# An antibody Fv against a HAD family phosphatase

One loop glutamate stands out on this HAD family phosphatase from Verrucomicrobiota: in the starting model, four residues of the antibody converge on it. All structures and binding effects described here are computed, not measured.

Target sequence: MIRLIVFDLGNLLFRVDHSEAWEETRKHTTLDEDNLTRRFYGSGEMIENLIGELDDDDFFEQLQRSLEIQLEPNRLKSIWTGIFSPIEDRLATVFELRDHYQLGVISNISRFHSEHLERRFPVMQAFSKKTYSWACGYMKPRPEPFQAMLSESGLKPEECLFVDDQERHAEAARKLGWRAEQVALSDDLRSTLDSTLNPSCNVDR

Starting Fv: VH: QVQLVQSGAEVKKPGASVKVSCKASGYKFDFYPTHWVRQAPGQGLEYMGWILPYLDKTNYAQKFQGRVTMTRDTSISTVYMEVRRLRSDDTAVYYCATKKRKNFVWGQGTLVTVSS VL: DIVMTQSPSSLSASVGDRVTITCRASQNNGLPVHWYQHEPGKAPKLLIYADDELMGGVTSRFSGSGSGTDFTLTISTLQPEDFATYYCLQEDGFPWTFGGGTKVDIK

The predicted pose of the binder on its target:
Amino acid sequence: MIRLIVFDLGNLLFRVDHSEAWEETRKHTTLDEDNLTRRFYGSGEMIENLIGELDDDDFFEQLQRSLEIQLEPNRLKSIWTGIFSPIEDRLATVFELRDHYQLGVISNISRFHSEHLERRFPVMQAFSKKTYSWACGYMKPRPEPFQAMLSESGLKPEECLFVDDQERHAEAARKLGWRAEQVALSDDLRSTLDSTLNPSCNVDR
Amino acid sequence: QVQLVQSGAEVKKPGASVKVSCKASGYKFDFYPTHWVRQAPGQGLEYMGWILPYLDKTNYAQKFQGRVTMTRDTSISTVYMEVRRLRSDDTAVYYCATKKRKNFVWGQGTLVTVSS
Amino acid sequence: DIVMTQSPSSLSASVGDRVTITCRASQNNGLPVHWYQHEPGKAPKLLIYADDELMGGVTSRFSGSGSGTDFTLTISTLQPEDFATYYCLQEDGFPWTFGGGTKVDIK
């Protein structure tokens, strides 16, 4: 019997859109798009930040220098904070589930983003257990985030359902014995949860 | 302590393949690229490419496209670099390396000798 | 890709000499240049990080300078242990771009 439902955040409960942040950032550098892309993805600093080995302030200072951005690091951080928007019908579903299940989060996320979401969106208070990559030191699809959630909850893997927009993350949970569903932005979260949580009824239905 | 330990020296004939291992310890190797660099006798250091174990993502320098394959086994914190269709000019010491902040850490090197 | 042109390719010098080695990047991309000492059969040793930062445990005889496209490694008073090959490296996340190397030999 499922006792804990664990959700991803980005592109599951919140839409993530980088386009405005990139548009604003590009106004403050003379690097062309190929150079920006090469330096941003090739440095490894984004991954270090996501696993908590490079704090947010240092990350934005290094990003400002590496991308030759003519903005103060705190202004750059502010631009990138607002890339999340809520998926209201899915948040409503989470609020309904809280009365029947324990709820948790496993998310690959920066500290400043997790703090922003917790301050701004009441749904974050519905999750009694949260595993953020910056805090546990590992990202999905590594097993460590799932193992941390199990340890915190004291539950068996077969009592846990994991929901994520990426199949490779759902598969990582299944390899550890969890129930898991991949739910894309175009899918119906409520229908998937109904099917998964109530998979069998009387066979005569 | 960050360490990279490579497999031992190898002697190969032209046309064969060689696979060099690089075992990582002291850091979360999945999340950092492992770079490969070689040095032929009397030559400078030559960059070969990298693998990022977390995504199983590779990028090869143009000279090595099609002849080099990098793989990983995350269960034993090890990356592998294979050179196929060996030629005598592939005789070199092969190094793995990683960067963590300003610390560049290198393996001890693996001599591969290609002789007929 | 960036090309690092290192000069000279080799030099002969005596103990006590001042040695200067240069690297030129094919374009100014604002990325740091590192300097390595390398003896065959050993792992390369990082001497200078990001143009001018001397690494811990490296003698102050070594110094780095430069900006833009032109970078210099200086050995103020050459010692017997300094006879090696020296490389500049510009690191930009990918790829690592090495200079051609400078072999410093006994005169």
């Amino acid at each position: 019997m499922i006792r804990l439902i664990v959700f991803d955040l980005g592109n599951l409960l919140f839409r993530v859109d980088h386009s405005e942040a990139w548009e604003e950032t590009r106004k403050h550098t003379t690097l062309d798009e190929d150079n920006l892309t090469r330096r941003f993805y090739g440095s490894g600093e984004m991954i270090e930040n996501l696993i908590g080995e490079l704090d947010d302030d240092d990350f934005f200072e290094q990003l400002q220098r590496s991308l030759e951005i003519q903005l103060e690091p705190n202004r750059l951080k502010s631009i990138w904070t607002g890339i999340f928007s809520p998926i209201e019908d899915r948040l409503a579903t989470v609020f309904e589930l809280r009365d029947h299940y324990q709820l948790g989060v496993i998310s690959n996320i920066s500290r400043f983003h997790s703090e922003h979401l917790e301050r701004r969106f009441p749904v974050m208070q519905a999750f009694s257990k949260k595993t953020y990559s910056w805090a546990c030191g590992y990202m999905k699809p590594r097993p460590e985030p799932f193992q941390a959630m199990l340890s915190e909850s004291g539950l068996k893997p077969e009592e846990c359902l994991f929901v994520d927009d990426q199949e490779r993350h759902a598969e990582a949970a299944r390899k550890l014995g969890w129930r898991a569903e991949q739910v894309a932005l175009s899918d119906d979260l409520r229908s998937t949860l109904d099917s998964t949580l109530n998979p069998s009824c009387n066979v005569d239905r | 302590q960050v360490q990279l330990v490579q497999s031992g020296a190898e002697v190969k004939k032209p046309g064969a393949s060689v696979k060099v291992s690089c075992k990582a310890s002291g850091y979360k190797f999945d999340f950092y690229p492992t770079h490969w660099v070689r040095q032929a006798p009397g030559q400078g250091l030559e960059y070969m490419g990298w693998i990022l174990p977390y995504l199983d993502k590779t990028n090869y320098a143009q000279k090595f496209q099609g002849r080099v394959t990098m793989t990983r086994d995350t269960s034993i914190s090890t990356v592998y670099m294979e050179v196929r269709r060996l030629r005598s000019d592939d005789t070199a010491v092969y190094y793995c390396a990683t960067k963590k902040r300003k610390n560049f850490v290198w393996g001890q090197g693996t001599l591969v000798t290609v002789s007929s | 890709d960036i090309v690092m042109t290192q000069s000279p390719s080799s030099l002969s010098a005596s103990v006590g000499d001042r040695v200067t080695i240069t690297c030129r990047a094919s374009q100014n991309n604002g990325l740091p240049v590192h300097w390595y000492q390398h003896e065959p059969g050993k792992a390369p040793k990082l001497l200078i990080y990001a143009d001018d930062e001397l690494m811990g445990g490296v003698t102050s005889r070594f110094s780095g300078s430069g900006s833009g496209t032109d970078f210099t490694l200086t050995i103020s008073t050459l010692q017997p242990e300094d006879f090696a090959t020296y490389y500049c490296l510009q690191e930009d996340g990918f790829p690592w771009t090495f200079g051609g190397g400078t072999k410093v030999d006994i005169k």

Numbering is sequential along each chain. The glutamate is target Glu53, met by heavy-chain Lys28, Tyr32, Lys100 and Arg101. The site also takes in helical residues from Arg38 to Ile51 and a loop running from Gly137 to Arg142.

## Heavy-chain D30E

Heavy-chain Asp30, in CDR-H1, forms a salt bridge with target Arg142. In a word, the predicted effect of D30E is neutral. Glu30 makes the same bridge, suggesting that the pairing tolerates an extra methylene. The starting design remains the current lead.

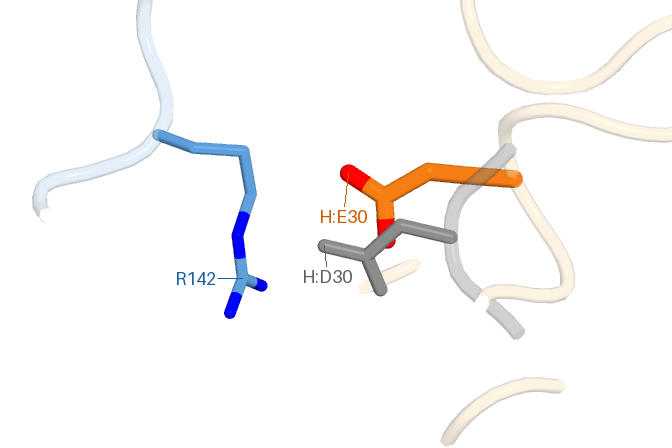
Heavy-chain D30E beside target Arg142, with the old side chain gray, the new one orange and target residues blue. Throughout, dashed lines are the polar contacts of just the one model drawn; only those that persist from model to model count as bonds in the text.

## Heavy-chain F31Y + light-chain F94R

Heavy-chain Phe31 lies against target Ile47, Ile51, Tyr138, Met139 and Arg142, while light-chain Phe94, in CDR-L3, grazes Arg38 and Gly42. The computed verdict on the pair is stabilizing for binding, and it becomes the current lead.

Tyr31 keeps the isoleucines and Met139 and adds a hydrogen bond to the Met139 backbone. Arg94 hydrogen-bonds to the backbone of target Tyr41 and Gly42, while heavy-chain Tyr54 loses touch with target Pro141. The new bonds plausibly explain the gain, but neither mutation can be credited alone.

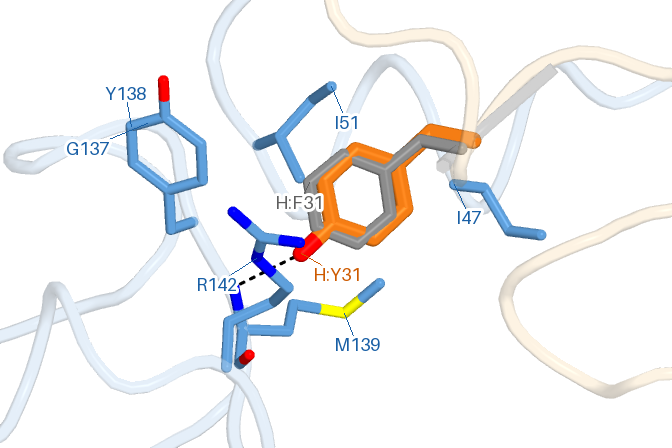
Heavy-chain F31Y with target Ile47, Ile51, Tyr138, Met139 and Arg142.

## Heavy-chain D30A + Y54N

Heavy-chain Asp30 pairs with target Arg142, and Tyr54, in CDR-H2, rests on Met139 and hydrogen-bonds to the Lys140 backbone. With both mutations in place, the target is predicted to be engaged far worse than by the current lead. No reliable pose emerges. Removing a charge and a ring together probably weakens the hold on this loop, and the pair is dropped.

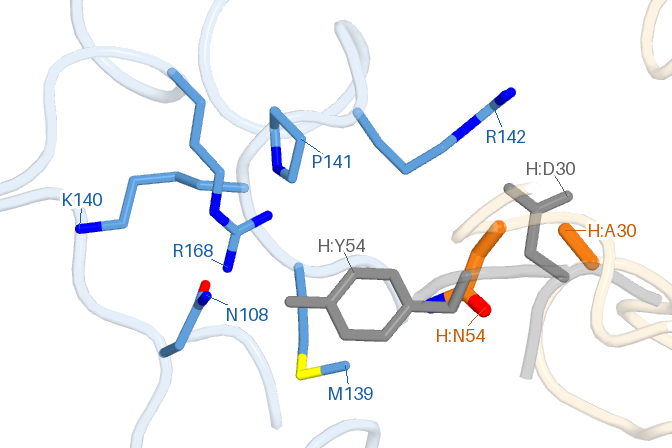
Heavy-chain D30A + Y54N near target Met139, Lys140, Pro141 and Arg142.

## Heavy-chain Y31L + light-chain R94M

Heavy-chain Tyr31 and light-chain Arg94 both hydrogen-bond to target backbone, at Met139 and at Tyr41 and Gly42 respectively. Basically, these mutations push predicted binding sharply downward. The model cannot place the complex with confidence. Neither hydrophobic replacement can make those bonds, a possible reason for the loss, and neither is kept.

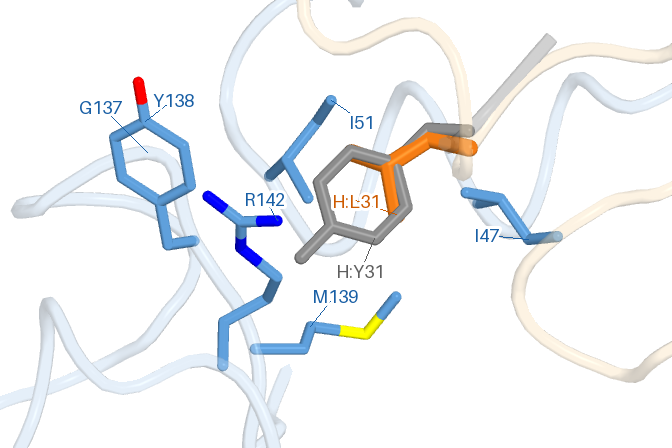
Heavy-chain Y31L, laid onto the earlier design's pose, with target Ile47, Ile51 and Met139.

## Heavy-chain Y31H + light-chain R94S

This step replaces the same two backbone-bonding residues with polar ones. Summed up briefly, the prediction is far worse, and the current lead stands.

His31 touches target Ile47, Ile51, Tyr138 and Arg142 but misses Met139, and Ser94 only skims the surface. Heavy-chain Pro33 and Trp50 gain contacts, while heavy-chain Tyr32 loses its hydrogen bond to target Glu48. Both replacements may simply be too short to make the old bonds.

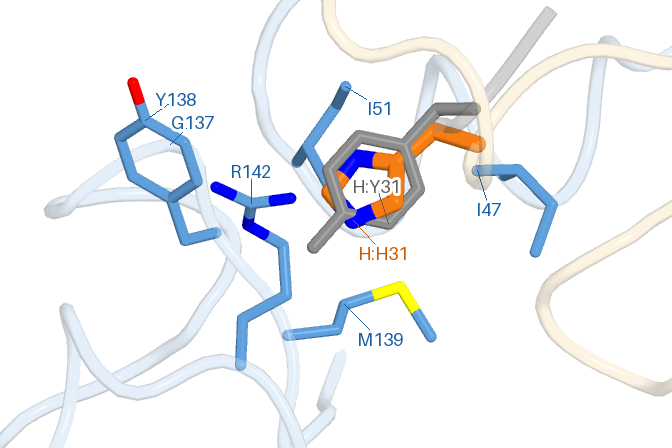
Heavy-chain Y31H with target Ile47, Ile51, Tyr138, Met139 and Arg142.

## Heavy-chain K28L + Y31D

Heavy-chain Lys28 forms a salt bridge with target Glu53, hydrogen-bonds to the Gly137 backbone and leans on Tyr138. Tyr31 covers the isoleucines and Met139. The modelled verdict is strongly destabilizing for binding, so the pair is discarded.

The pose shifts, leaving Leu28 on target Arg142 and Asp31 on Ile47 alone. Despite new contacts elsewhere, heavy-chain Asp30, Tyr32 and Tyr54 each lose a polar bond. Removing Glu53's partner and putting a carboxylate on a hydrophobic patch are both likely costs.

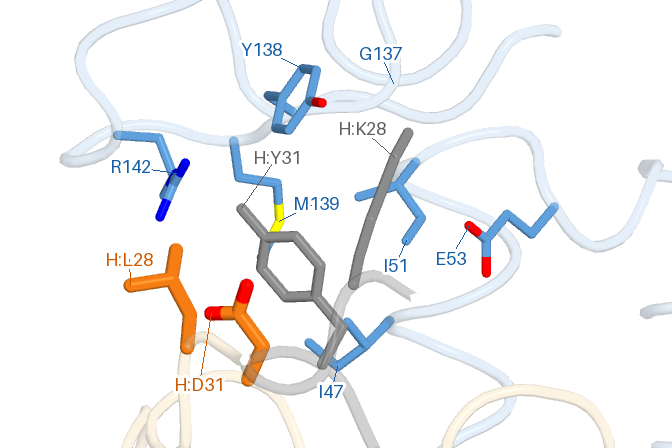
Heavy-chain K28L + Y31D with target Ile47, Ile51, Glu53, Tyr138 and Arg142.

## Heavy-chain R101Y

Heavy-chain Arg101, in CDR-H3, hydrogen-bonds to the backbone of target Glu53. With R101Y, predicted engagement is worse than for the current lead. Tyr101 settles against target Leu54 instead, and heavy-chain Tyr32 loses its bond to Glu48. The packing apparently cannot replace a positive hydrogen-bond donor on this acidic surface, so Arg101 stays.

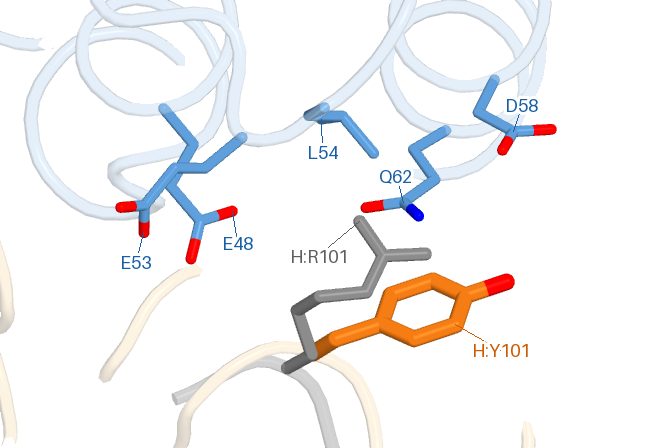
Heavy-chain R101Y near target Glu48, Glu53 and Leu54.

## Heavy-chain Y31N + light-chain G93E

Heavy-chain Tyr31 spans target Ile47, Ile51 and Met139, whereas light-chain Gly93 just brushes Gly42 and Ser43. The pair drives expected binding steeply downward and is set aside. No dependable pose results. Asparagine probably covers the hydrophobic patch poorly, though the added glutamate may share the blame.

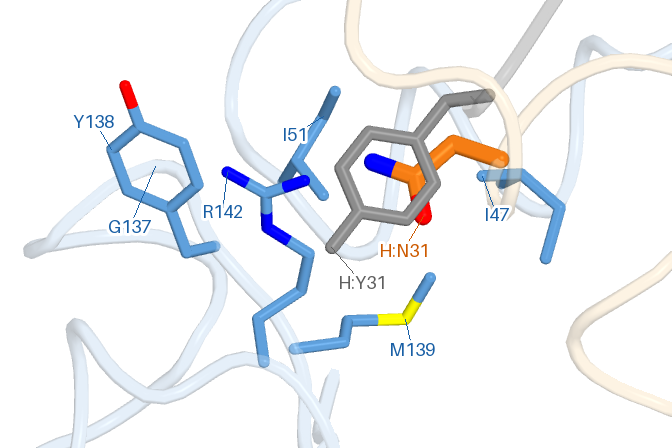
Heavy-chain Y31N with target Ile47, Ile51 and Met139.

## Light-chain P95I

Light-chain Pro95, in CDR-L3, has no consistent contact with the target. The one-word prediction for P95I is better, and it joins the current lead. Ile95 makes no lasting contact either, so contacts do not explain the gain. An effect on the loop's shape is possible.

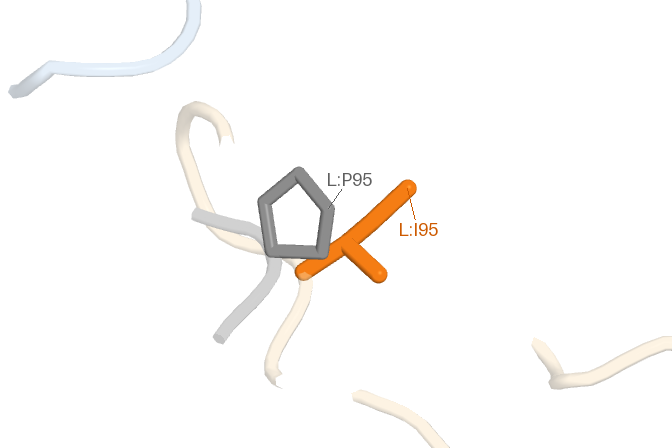
Light-chain P95I, with no target residue close enough to be drawn.

## Heavy-chain K28R + light-chain D92K

Heavy-chain Lys28 contacts target Glu53, Gly137 and Tyr138, and in the current lead light-chain Asp92 forms a salt bridge with Arg38. The computed verdict is severely destabilizing for binding, and neither mutation is retained.

Arg28 preserves the lysine's interactions, but Lys92 gives up its bridge and sits near the like charge of target Arg39. Heavy-chain Tyr32 loses its bonds to Glu48 and Glu53, and light-chain Asn29 its backbone bond to Arg39. The charge reversal is the likelier cause, although it is not tested alone.

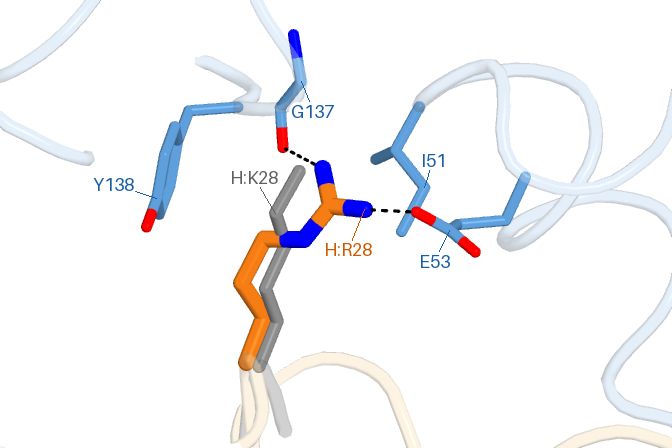
Heavy-chain K28R with target Ile51, Glu53, Gly137 and Tyr138.

## Heavy-chain L52M + light-chain G93T

Heavy-chain Leu52 lightly touches target Ile47, as light-chain Gly93 does Arg38 and Gly42. With both mutations, the target is predicted to be engaged about as well as before, so the current lead is unchanged.

Met52 packs against Ile47, and Thr93 against Arg38 and Gly42, with a hydrogen bond to Arg38. However, light-chain Asp92 stops packing on Arg38, and Arg94 trades its Tyr41 backbone bond for one to Gly42. Gains and losses seem to cancel.

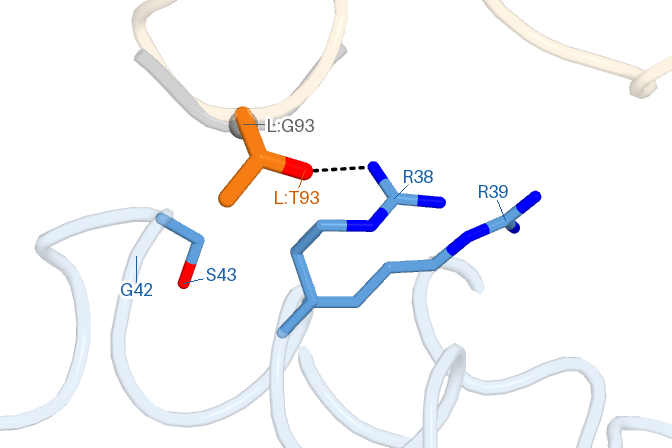
Light-chain G93T with target Arg38, Arg39, Gly42 and Ser43.

## Heavy-chain Y31V

Heavy-chain Tyr31 now contacts target Ile47, Ile51, Tyr138 and Met139, still bonding to the Met139 backbone. Y31V sends predicted binding far downward and is rejected. The pose becomes uncertain. This mutation isolates the position and suggests that a small hydrophobic side chain cannot replace a ring reaching from helix to loop.

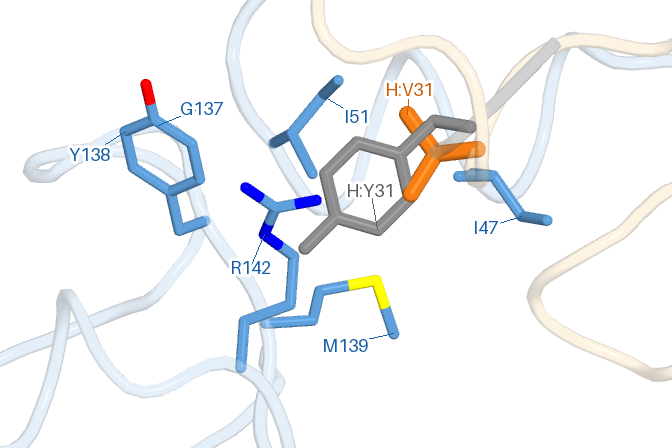
Heavy-chain Y31V with target Ile47, Ile51, Tyr138 and Met139.

## Heavy-chain Y31D + R101Y

Heavy-chain Tyr31 occupies the hydrophobic patch, and Arg101 bonds to the target Glu53 backbone. In short, the prediction is far worse, and the current lead holds. No trustworthy pose is found. R101Y is already unfavorable alone, and losing the ring at position 31 probably deepens the loss.

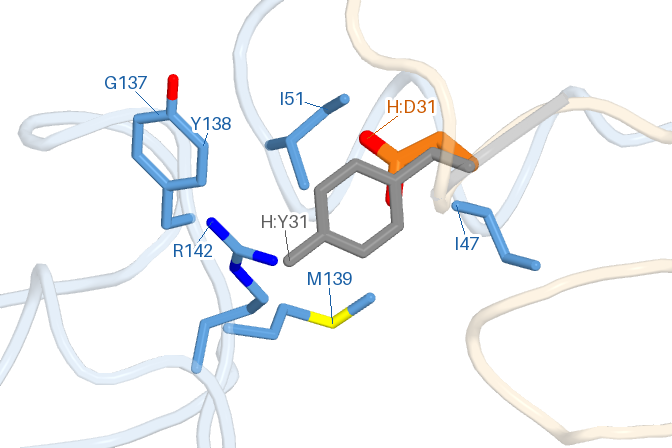
Heavy-chain Y31D, laid onto the earlier design's pose, with target Ile47, Ile51, Tyr138 and Met139.

## Heavy-chain Y54F

Heavy-chain Tyr54 sits on target Met139 and hydrogen-bonds to the Lys140 backbone. The modelled verdict on Y54F is neutral for binding, and it is not adopted. Phe54 lacks that bond but lies along Met139, Lys140 and Pro141, so ring packing appears sufficient here.

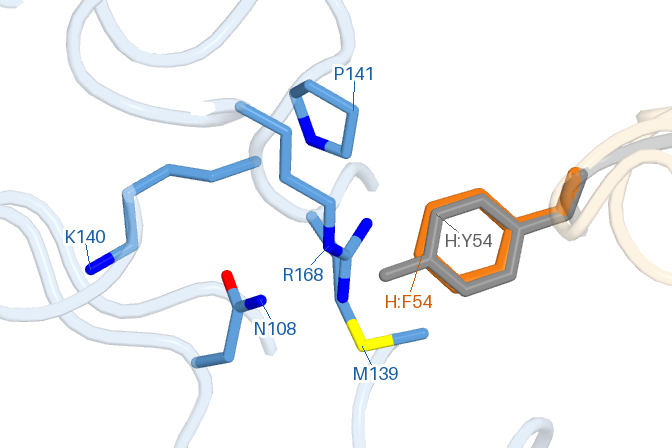
Heavy-chain Y54F with target Met139, Lys140 and Pro141.

## What this target wants from a binder

The best design carries heavy-chain F31Y and light-chain F94R + P95I. It is predicted to bind far better than the start, with a confidently modelled interface.

Final Fv: VH: QVQLVQSGAEVKKPGASVKVSCKASGYKFDYYPTHWVRQAPGQGLEYMGWILPYLDKTNYAQKFQGRVTMTRDTSISTVYMEVRRLRSDDTAVYYCATKKRKNFVWGQGTLVTVSS VL: DIVMTQSPSSLSASVGDRVTITCRASQNNGLPVHWYQHEPGKAPKLLIYADDELMGGVTSRFSGSGSGTDFTLTISTLQPEDFATYYCLQEDGRIWTFGGGTKVDIK

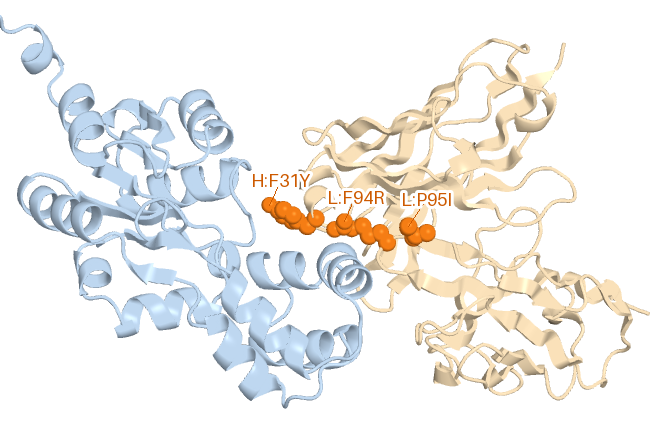
The whole final complex, with the target pale blue, the binder pale orange and side chains that differ from the start as orange spheres.

On the heavy chain, the predictions favor a large aromatic at position 31, with tyrosine both covering target Ile47, Ile51 and Met139 and bonding to backbone. They favor keeping Lys28, Tyr32, Lys100 and Arg101 around target Glu53, though Tyr32 and Lys100 are never varied. Position 30 accepts either acid opposite target Arg142, and position 54 accepts tyrosine or phenylalanine.

On the light chain, they favor Asp92 facing target Arg38, Arg94 reaching the Tyr41 backbone and, for unclear reasons, Ile95. They weigh against smaller residues at heavy-chain 31, tyrosine at heavy-chain 101 and, less certainly, positive charge at light-chain 92 beside target Arg38 and Arg39.